# Tuning a minibinder against a SiaC family protein

The starting design is a 76-residue minibinder that lays its second and third helices against a SiaC family regulatory phosphoprotein domain-containing protein from Bacteroidota.

Target sequence: MRKLTYDETPDSLEVTLDKEKSRFEFYGKSLPENCNDFFNPILDWFTEYMKEPNKETIVTFKLDYFNTSSSKKLLEIFFRLQEIHKQKKNVMINWYYQKEDDDMKESGEAFAEMVVIPFKIIPY

Starting binder: QFFLDFLKEVRKDGADDEMIEFFIDMYDFLYDNFPSENGDDFSDDSDDGFSRYYLKERAFRLAYRFFRIILKRKRR

Backbone model:
Amino acid sequence: MRKLTYDETPDSLEVTLDKEKSRFEFYGKSLPENCNDFFNPILDWFTEYMKEPNKETIVTFKLDYFNTSSSKKLLEIFFRLQEIHKQKKNVMINWYYQKEDDDMKESGEAFAEMVVIPFKIIPY
Amino acid sequence: QFFLDFLKEVRKDGADDEMIEFFIDMYDFLYDNFPSENGDDFSDDSDDGFSRYYLKERAFRLAYRFFRIILKRKRR
């Protein structure tokens, strides 16, 4: 499966989706001007990935900020990861938040309540 | 009717049209995508109304929790 990478910009996430090296990472700020154009290839990648996932999938989110439209797209990613969980394969989300960012912490807690995937909500 | 009254109240709290659309979209998305395996188990014909009411309430509560986080960020 071909890996998907995006370089970080001031308004869009750094993304690494690499099945063979088991890297699933999202960093930075998510304020894309066209949210569908940015996220649809990511959602398509996970739709293909979840058909034959690795035995263990750990997805890391270390976001400085994300806007309203990104919130729904993140949830769509989580539901695709939930399909992996239904296949009895390990899936977990590492959700990082800065210690002073109560909103980011609470966003991770809300997402964790919306899905059955284990979240680790990690201060830094 | 109930949603209309709720939407009027959240507009008084400072929600704009974009925030209202987000809440509605999130609620609909959560209700449509909550675990069908668990919902299927609880949505048999004998208890269908109770199970669907529970899922609607959960979708509403979680969408509203996220909506309040967004409101707080905008006021900053």

Binder helix 2 runs along target Thr68, Lys72, Leu75 and Phe79. Helix 3 covers target Phe111 and Met114 and sets basic side chains against the acidic Asp103, Glu106, Glu109 and Glu113.

Every structure and binding effect described here is computed, not measured. Each mutant carries substitutions in the binder and is compared with its parent, the best design so far.

## Ile69Ser/Ile70Tyr

On helix 3, Ile69 rests against target Asp103 and Glu106, and Ile70 against target Thr68. What happens with serine and tyrosine in their places?

Prediction: The pair is expected to hurt and is dropped. The mutant cannot be placed reliably on the target, so contacts offer no explanation.

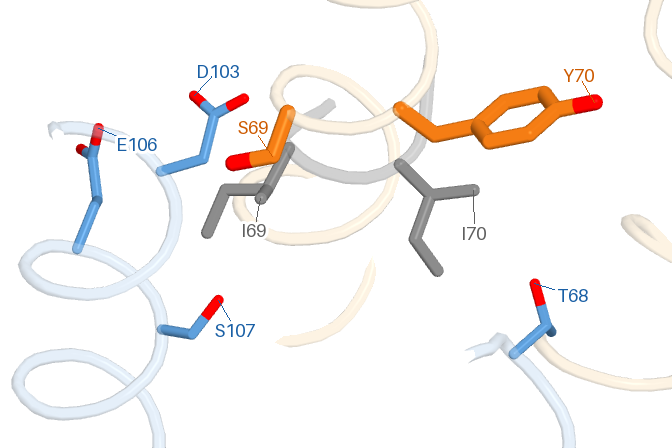
Ile69Ser/Ile70Tyr laid onto the parent's pose, with old side chains gray, new ones orange, and target Thr68, Asp103 and Glu106 blue. Each close-up shows one of several predicted models, with close polar atoms joined by dashes; only those that persist from model to model count as bonds in the text.

## Arg73Met

Arg73, on helix 3, touches target Tyr65 and Asp103 and hydrogen-bonds to the backbone of target Phe66. How does methionine compare?

Prediction: This mutant is expected to be a stronger binder and becomes the parent. Met73 lies against all three residues, and binder Arg76 gains a salt bridge to target Asp101. Nonpolar packing may suit this aromatic patch better than the hydrogen bond does.

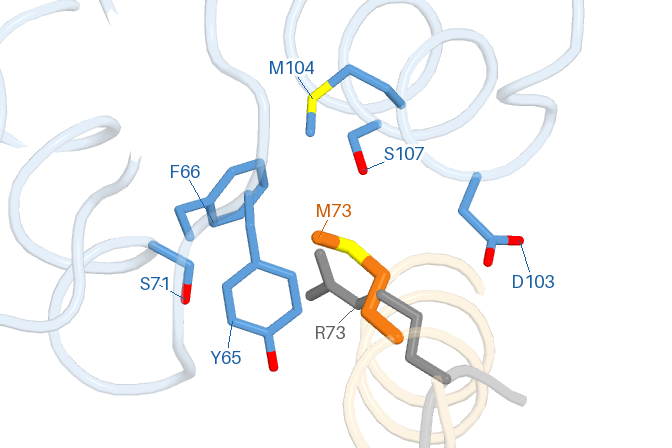
Arg73Met beside target Tyr65, Phe66 and Asp103.

## Phe29Leu/Phe34Tyr

On helix 2, Phe29 meets target Leu75, Glu76 and Phe79, while Phe34 has no lasting target partner. What do leucine and tyrosine do?

Prediction: They are expected to help, and both are kept. Leu29 retains target Leu75 and Phe79, and binder Met26 now reaches target Met114. A smaller side chain may let the helix settle, but neither substitution is tested alone.

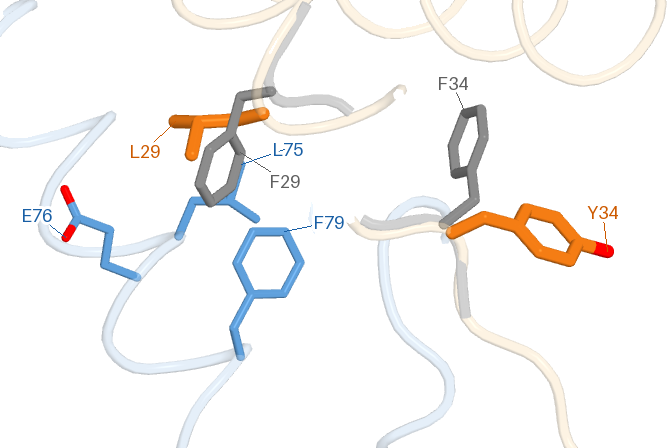
Phe29Leu/Phe34Tyr with target Leu75, Glu76 and Phe79.

## Leu62Phe/Met73His

On helix 3, Leu62 sits against target Glu113 and Met114, and Met73 against target Tyr65, Phe66 and Asp103. How do rings fare here?

Prediction: The mutant is far inferior by the score, so the parent stays. No dependable pose emerges. Bulk at 62 or polarity at 73 could be responsible.

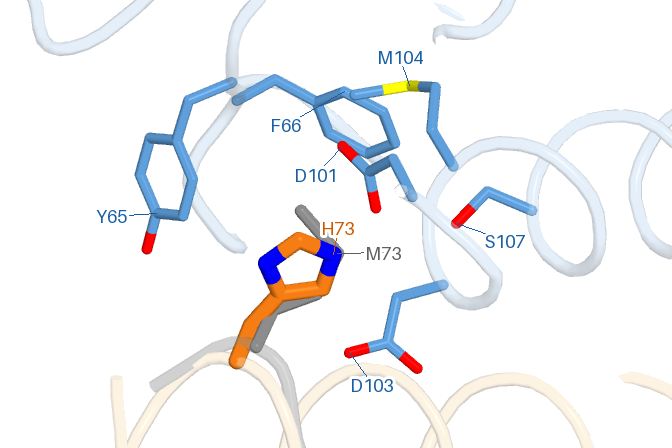
Met73His near target Tyr65, Phe66 and Asp103.

## Phe22Tyr/Arg76Leu

Phe22, on helix 2, touches target Thr68 and Lys72. The terminal Arg76 forms salt bridges with target Asp101 and Asp103. What follows from adding a hydroxyl and removing a charge?

Prediction: A weaker binder is expected, and neither substitution is kept. Tyr22 adds a hydrogen bond to target Ser71, but Leu76 disengages. The lost salt bridges may outweigh the new bond.

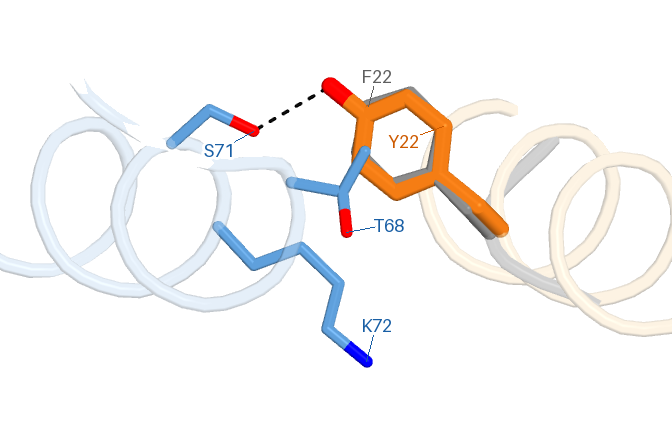
Phe22Tyr beside target Thr68, Ser71 and Lys72.

## Phe22Arg/Arg65Gln

Phe22 lies against target Thr68 and Lys72, while Arg65 on helix 3 pairs with target Glu109 and Glu113. What if they become arginine and glutamine?

Prediction: The change is expected to hurt and is discarded. Arg22 meets target Thr68 and Ser69, and Gln65 only grazes target Ala110 and Glu113. A neutral amide probably cannot replace the charge pairing, though Arg22 may contribute.

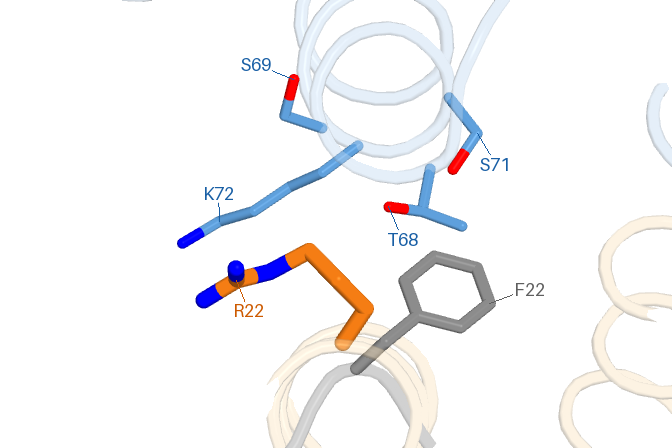
Phe22Arg with target Thr68, Ser69 and Lys72.

## Phe66Trp

Binder Phe66, on helix 3, nestles among target Phe66, Ser71, Ser107, Phe111 and Met114. What does a larger ring do?

Prediction: The two designs are about level by the score, and the parent stays. Trp66 hydrogen-bonds to target Ser71 and reaches Thr68, but leaves both target phenylalanines. Gains and losses plausibly cancel.

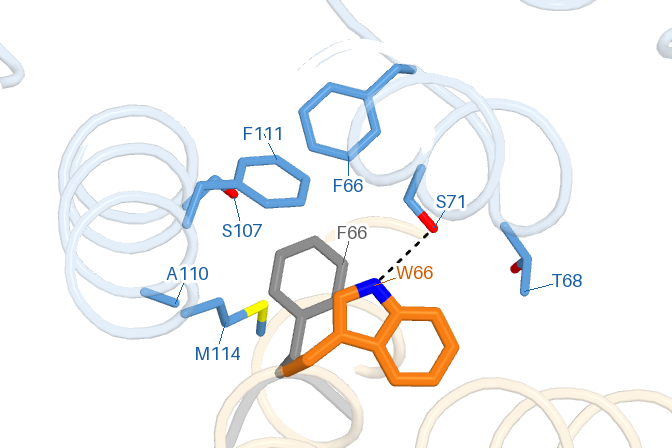
Phe66Trp among target Thr68, Ser71, Phe111 and Met114.

## Phe66Leu

What if that same ring, which touches target serines as well as Phe66, Phe111 and Met114, becomes leucine?

Prediction: Leucine is expected to help and is carried forward. It keeps target Phe111 and Met114, while binder Asp25 comes against target Lys72. A compact aliphatic side chain may fit this nonpolar site more comfortably than either ring.

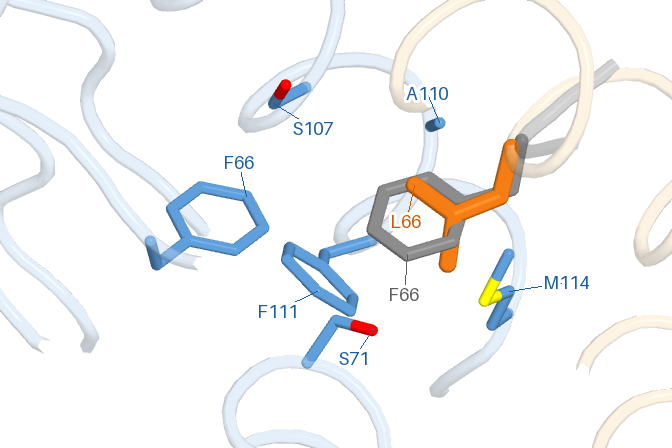
Phe66Leu facing target Phe111 and Met114.

## Pro35Tyr/Arg65Ile/Ile69Asn

Pro35, on helix 2, touches target Val115 and Val116. Arg65 pairs with target Glu109 and Glu113, and Ile69 covers target Asp103, Glu106 and Ser107. How does replacing all three turn out?

Prediction: This is expected to be a much weaker binder and is rejected. Asn69 hydrogen-bonds to target Glu106 and the Asp103 backbone, but Tyr35 loses contact and Ile65 only brushes the surface. Lost salt bridges and packing are likely causes.

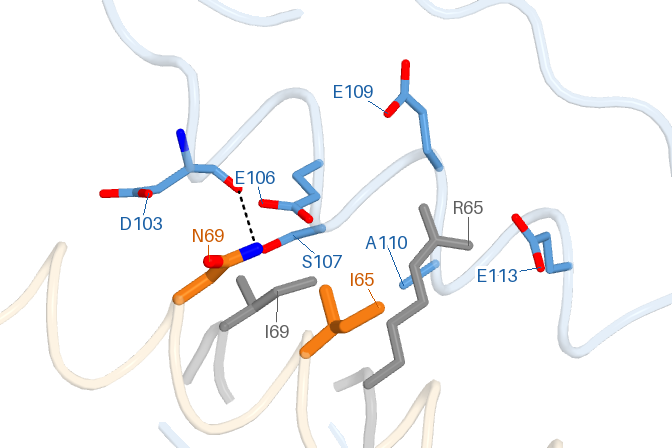
Ile69Asn and Arg65Ile along target Asp103, Glu106, Glu109 and Glu113.

## Glu18Asn

Glu18, on helix 2, hydrogen-bonds to target Thr68. What is the effect of a shorter, neutral side chain?

Prediction: By the score the mutant is inferior, so Glu18 remains. Asn18 makes no lasting contact, perhaps because it cannot reach the threonine.

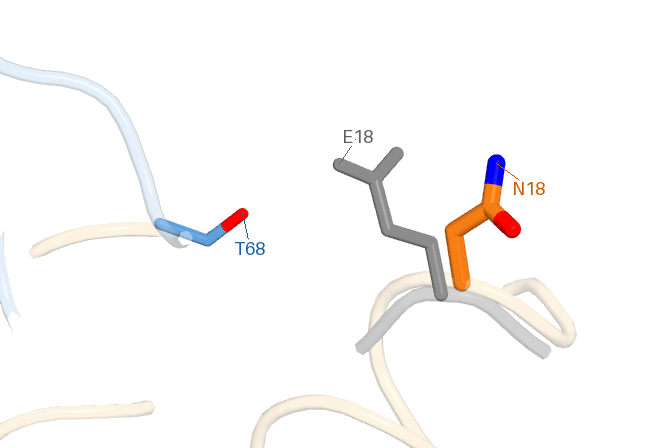
Glu18Asn and target Thr68.

## Phe22Val/Arg76Tyr

Phe22 now rests on target Thr68 and Ser71, and Arg76 pairs with target Asp101 and Asp103. How do valine and tyrosine compare?

Prediction: They are expected to hurt greatly and are dropped. The pose is too uncertain to interpret, although tyrosine lacks the charge for those salt bridges.

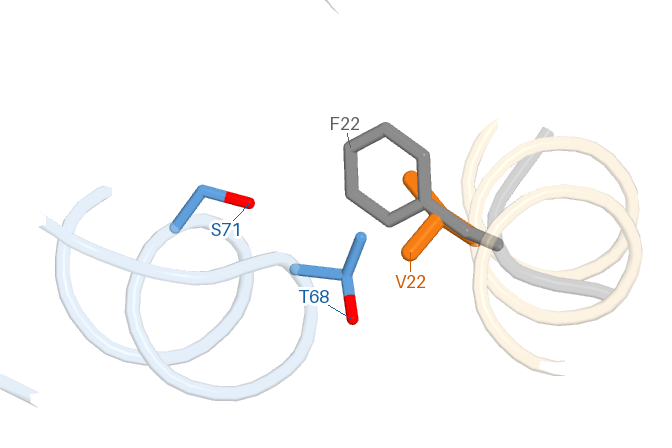
Phe22Val laid onto the parent's pose, near target Thr68 and Ser71.

## Asn33Gln/Pro35Lys

On helix 2, Asn33 touches target Phe79, and Pro35 touches target Val115 and Val116. What happens with glutamine and lysine?

Prediction: Superior by the score, this mutant becomes the parent. Gln33 stays on target Phe79, and Lys35 has no steady partner. New hydrogen bonds link binder Tyr34 to the target Met114 backbone and binder Glu37 to target Gln82. Removing proline may let the helix adjust, though the credit cannot be divided.

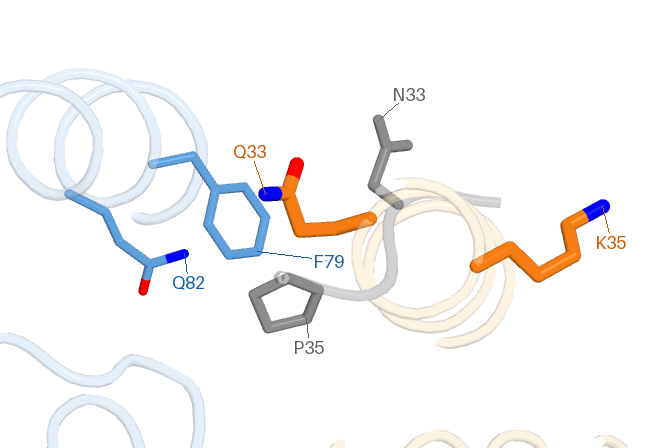
Asn33Gln/Pro35Lys with target Phe79 and Gln82, the old binder laid onto the new pose.

## Leu30Ile/Arg76Asn

Leu30, on helix 2, contacts target Leu75 and Met114, while Arg76 bridges target Asp101 and Asp103. What do isoleucine and asparagine change?

Prediction: Weaker binding is expected, and the parent stands. Ile30 keeps both partners, but Asn76 disengages, and binder Ile70 and Met73 lose target Phe66. The missing charge may loosen this end of the binder.

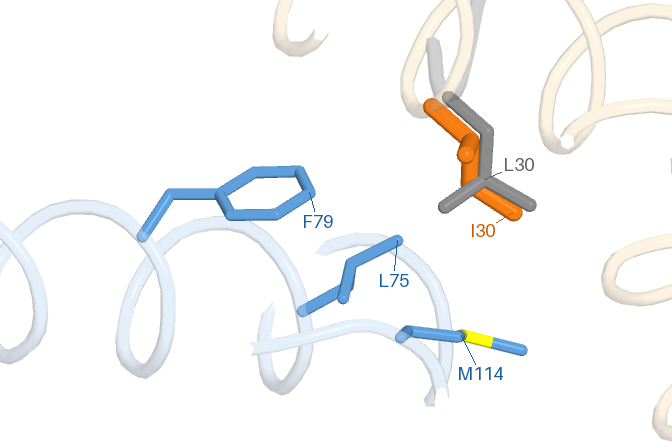
Leu30Ile beside target Leu75, Phe79 and Met114.

## Glu37Asp

Glu37, on helix 2, hydrogen-bonds to target Gln82. Does shortening it matter?

Prediction: It is expected to make little difference and is not adopted. Asp37 keeps the bond and adds a salt bridge to target Lys86, which may be worth little if exposed to water.

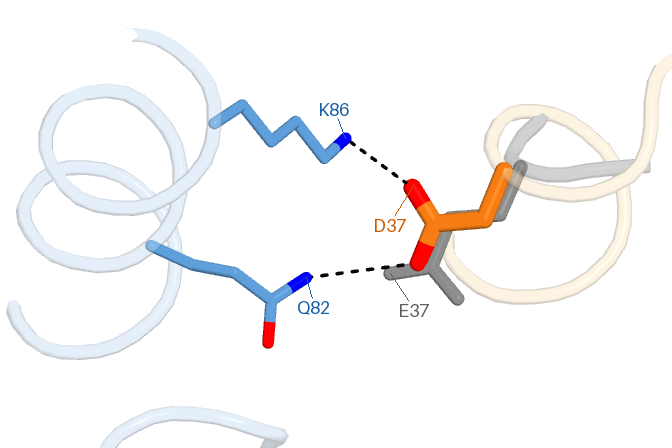
Glu37Asp with target Gln82 and Lys86.

## Leu7Val/Phe22Asn/Phe60Leu

Phe22 touches target Thr68, Ser71 and Lys72. Leu7 on helix 1 and Phe60 on helix 3 have no regular target partners. How do three smaller side chains fare?

Prediction: Together they are expected to help, giving a new parent. Asn22 hydrogen-bonds to target Thr68 and Lys72, and binder Leu66 gains target Ser107 and Ala110, though binder Glu18 loses its hydrogen bond. An amide plausibly suits this polar patch, but the other substitutions could act through the fold.

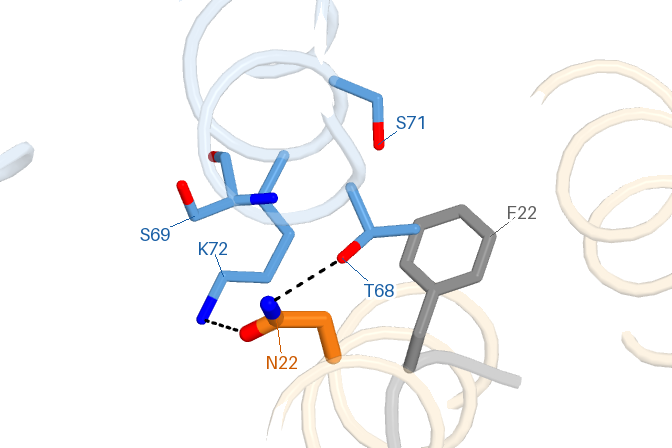
Phe22Asn among target Thr68, Ser69 and Lys72.

## Met19Thr/Tyr34Leu/Arg76Lys

Met19, on helix 2, touches target Thr68, Tyr34 bonds to the target Met114 backbone, and Arg76 pairs with target Asp101 and Asp103. What do threonine, leucine and lysine do?

Prediction: The mutant is inferior by the score and is set aside. Thr19 keeps its partner, but Leu34 and Lys76 lose theirs. Leucine lacks the hydroxyl, and lysine may lack the reach and shape of arginine. Either loss could matter.

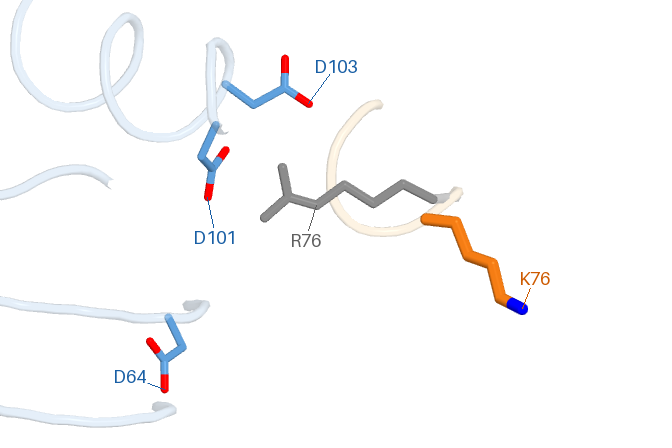
Arg76Lys with target Asp64, Asp101 and Asp103.

## What this target wants from a binder

The best design, far superior to the start by the score, carries Leu7Val/Phe22Asn/Phe29Leu/Asn33Gln/Phe34Tyr/Pro35Lys/Phe60Leu/Phe66Leu/Arg73Met.

Final binder: QFFLDFVKEVRKDGADDEMIENFIDMYDLLYDQYKSENGDDFSDDSDDGFSRYYLKERALRLAYRLFRIILKMKRR

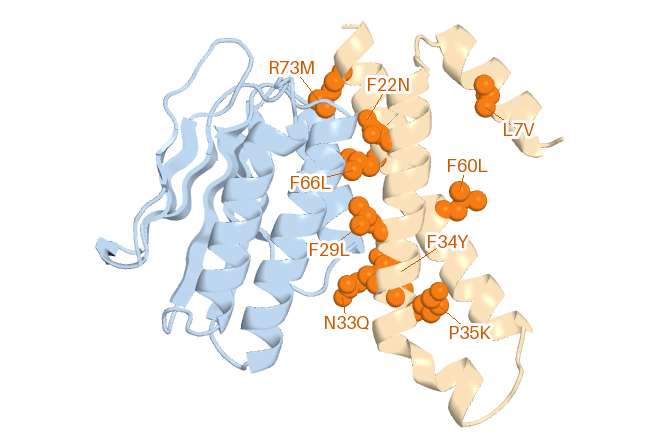
The final complex, with the target pale blue, the binder pale orange, and side chains that differ from the start as orange spheres.

The predictions favor moderately sized nonpolar side chains at the center of the interface. The clearest cases, each tested alone, are binder Leu66 against target Phe111 and Met114, and binder Met73 against target Tyr65 and Phe66. Binder Met26, Leu30, Leu62, Ile69 and Ile70 extend that surface.

Around it, they favor arginine at binder positions 65 and 76, facing the target's acidic residues, and hydrogen-bonding side chains such as Asn22 and Tyr34. That evidence comes from combined substitutions and is less certain.

They disfavor shortening binder Glu18 to asparagine and, in the combinations tried, replacing either arginine, making position 69 polar, or putting rings at 62 and 73. An added hydrogen bond or salt bridge does not by itself ensure stronger predicted binding.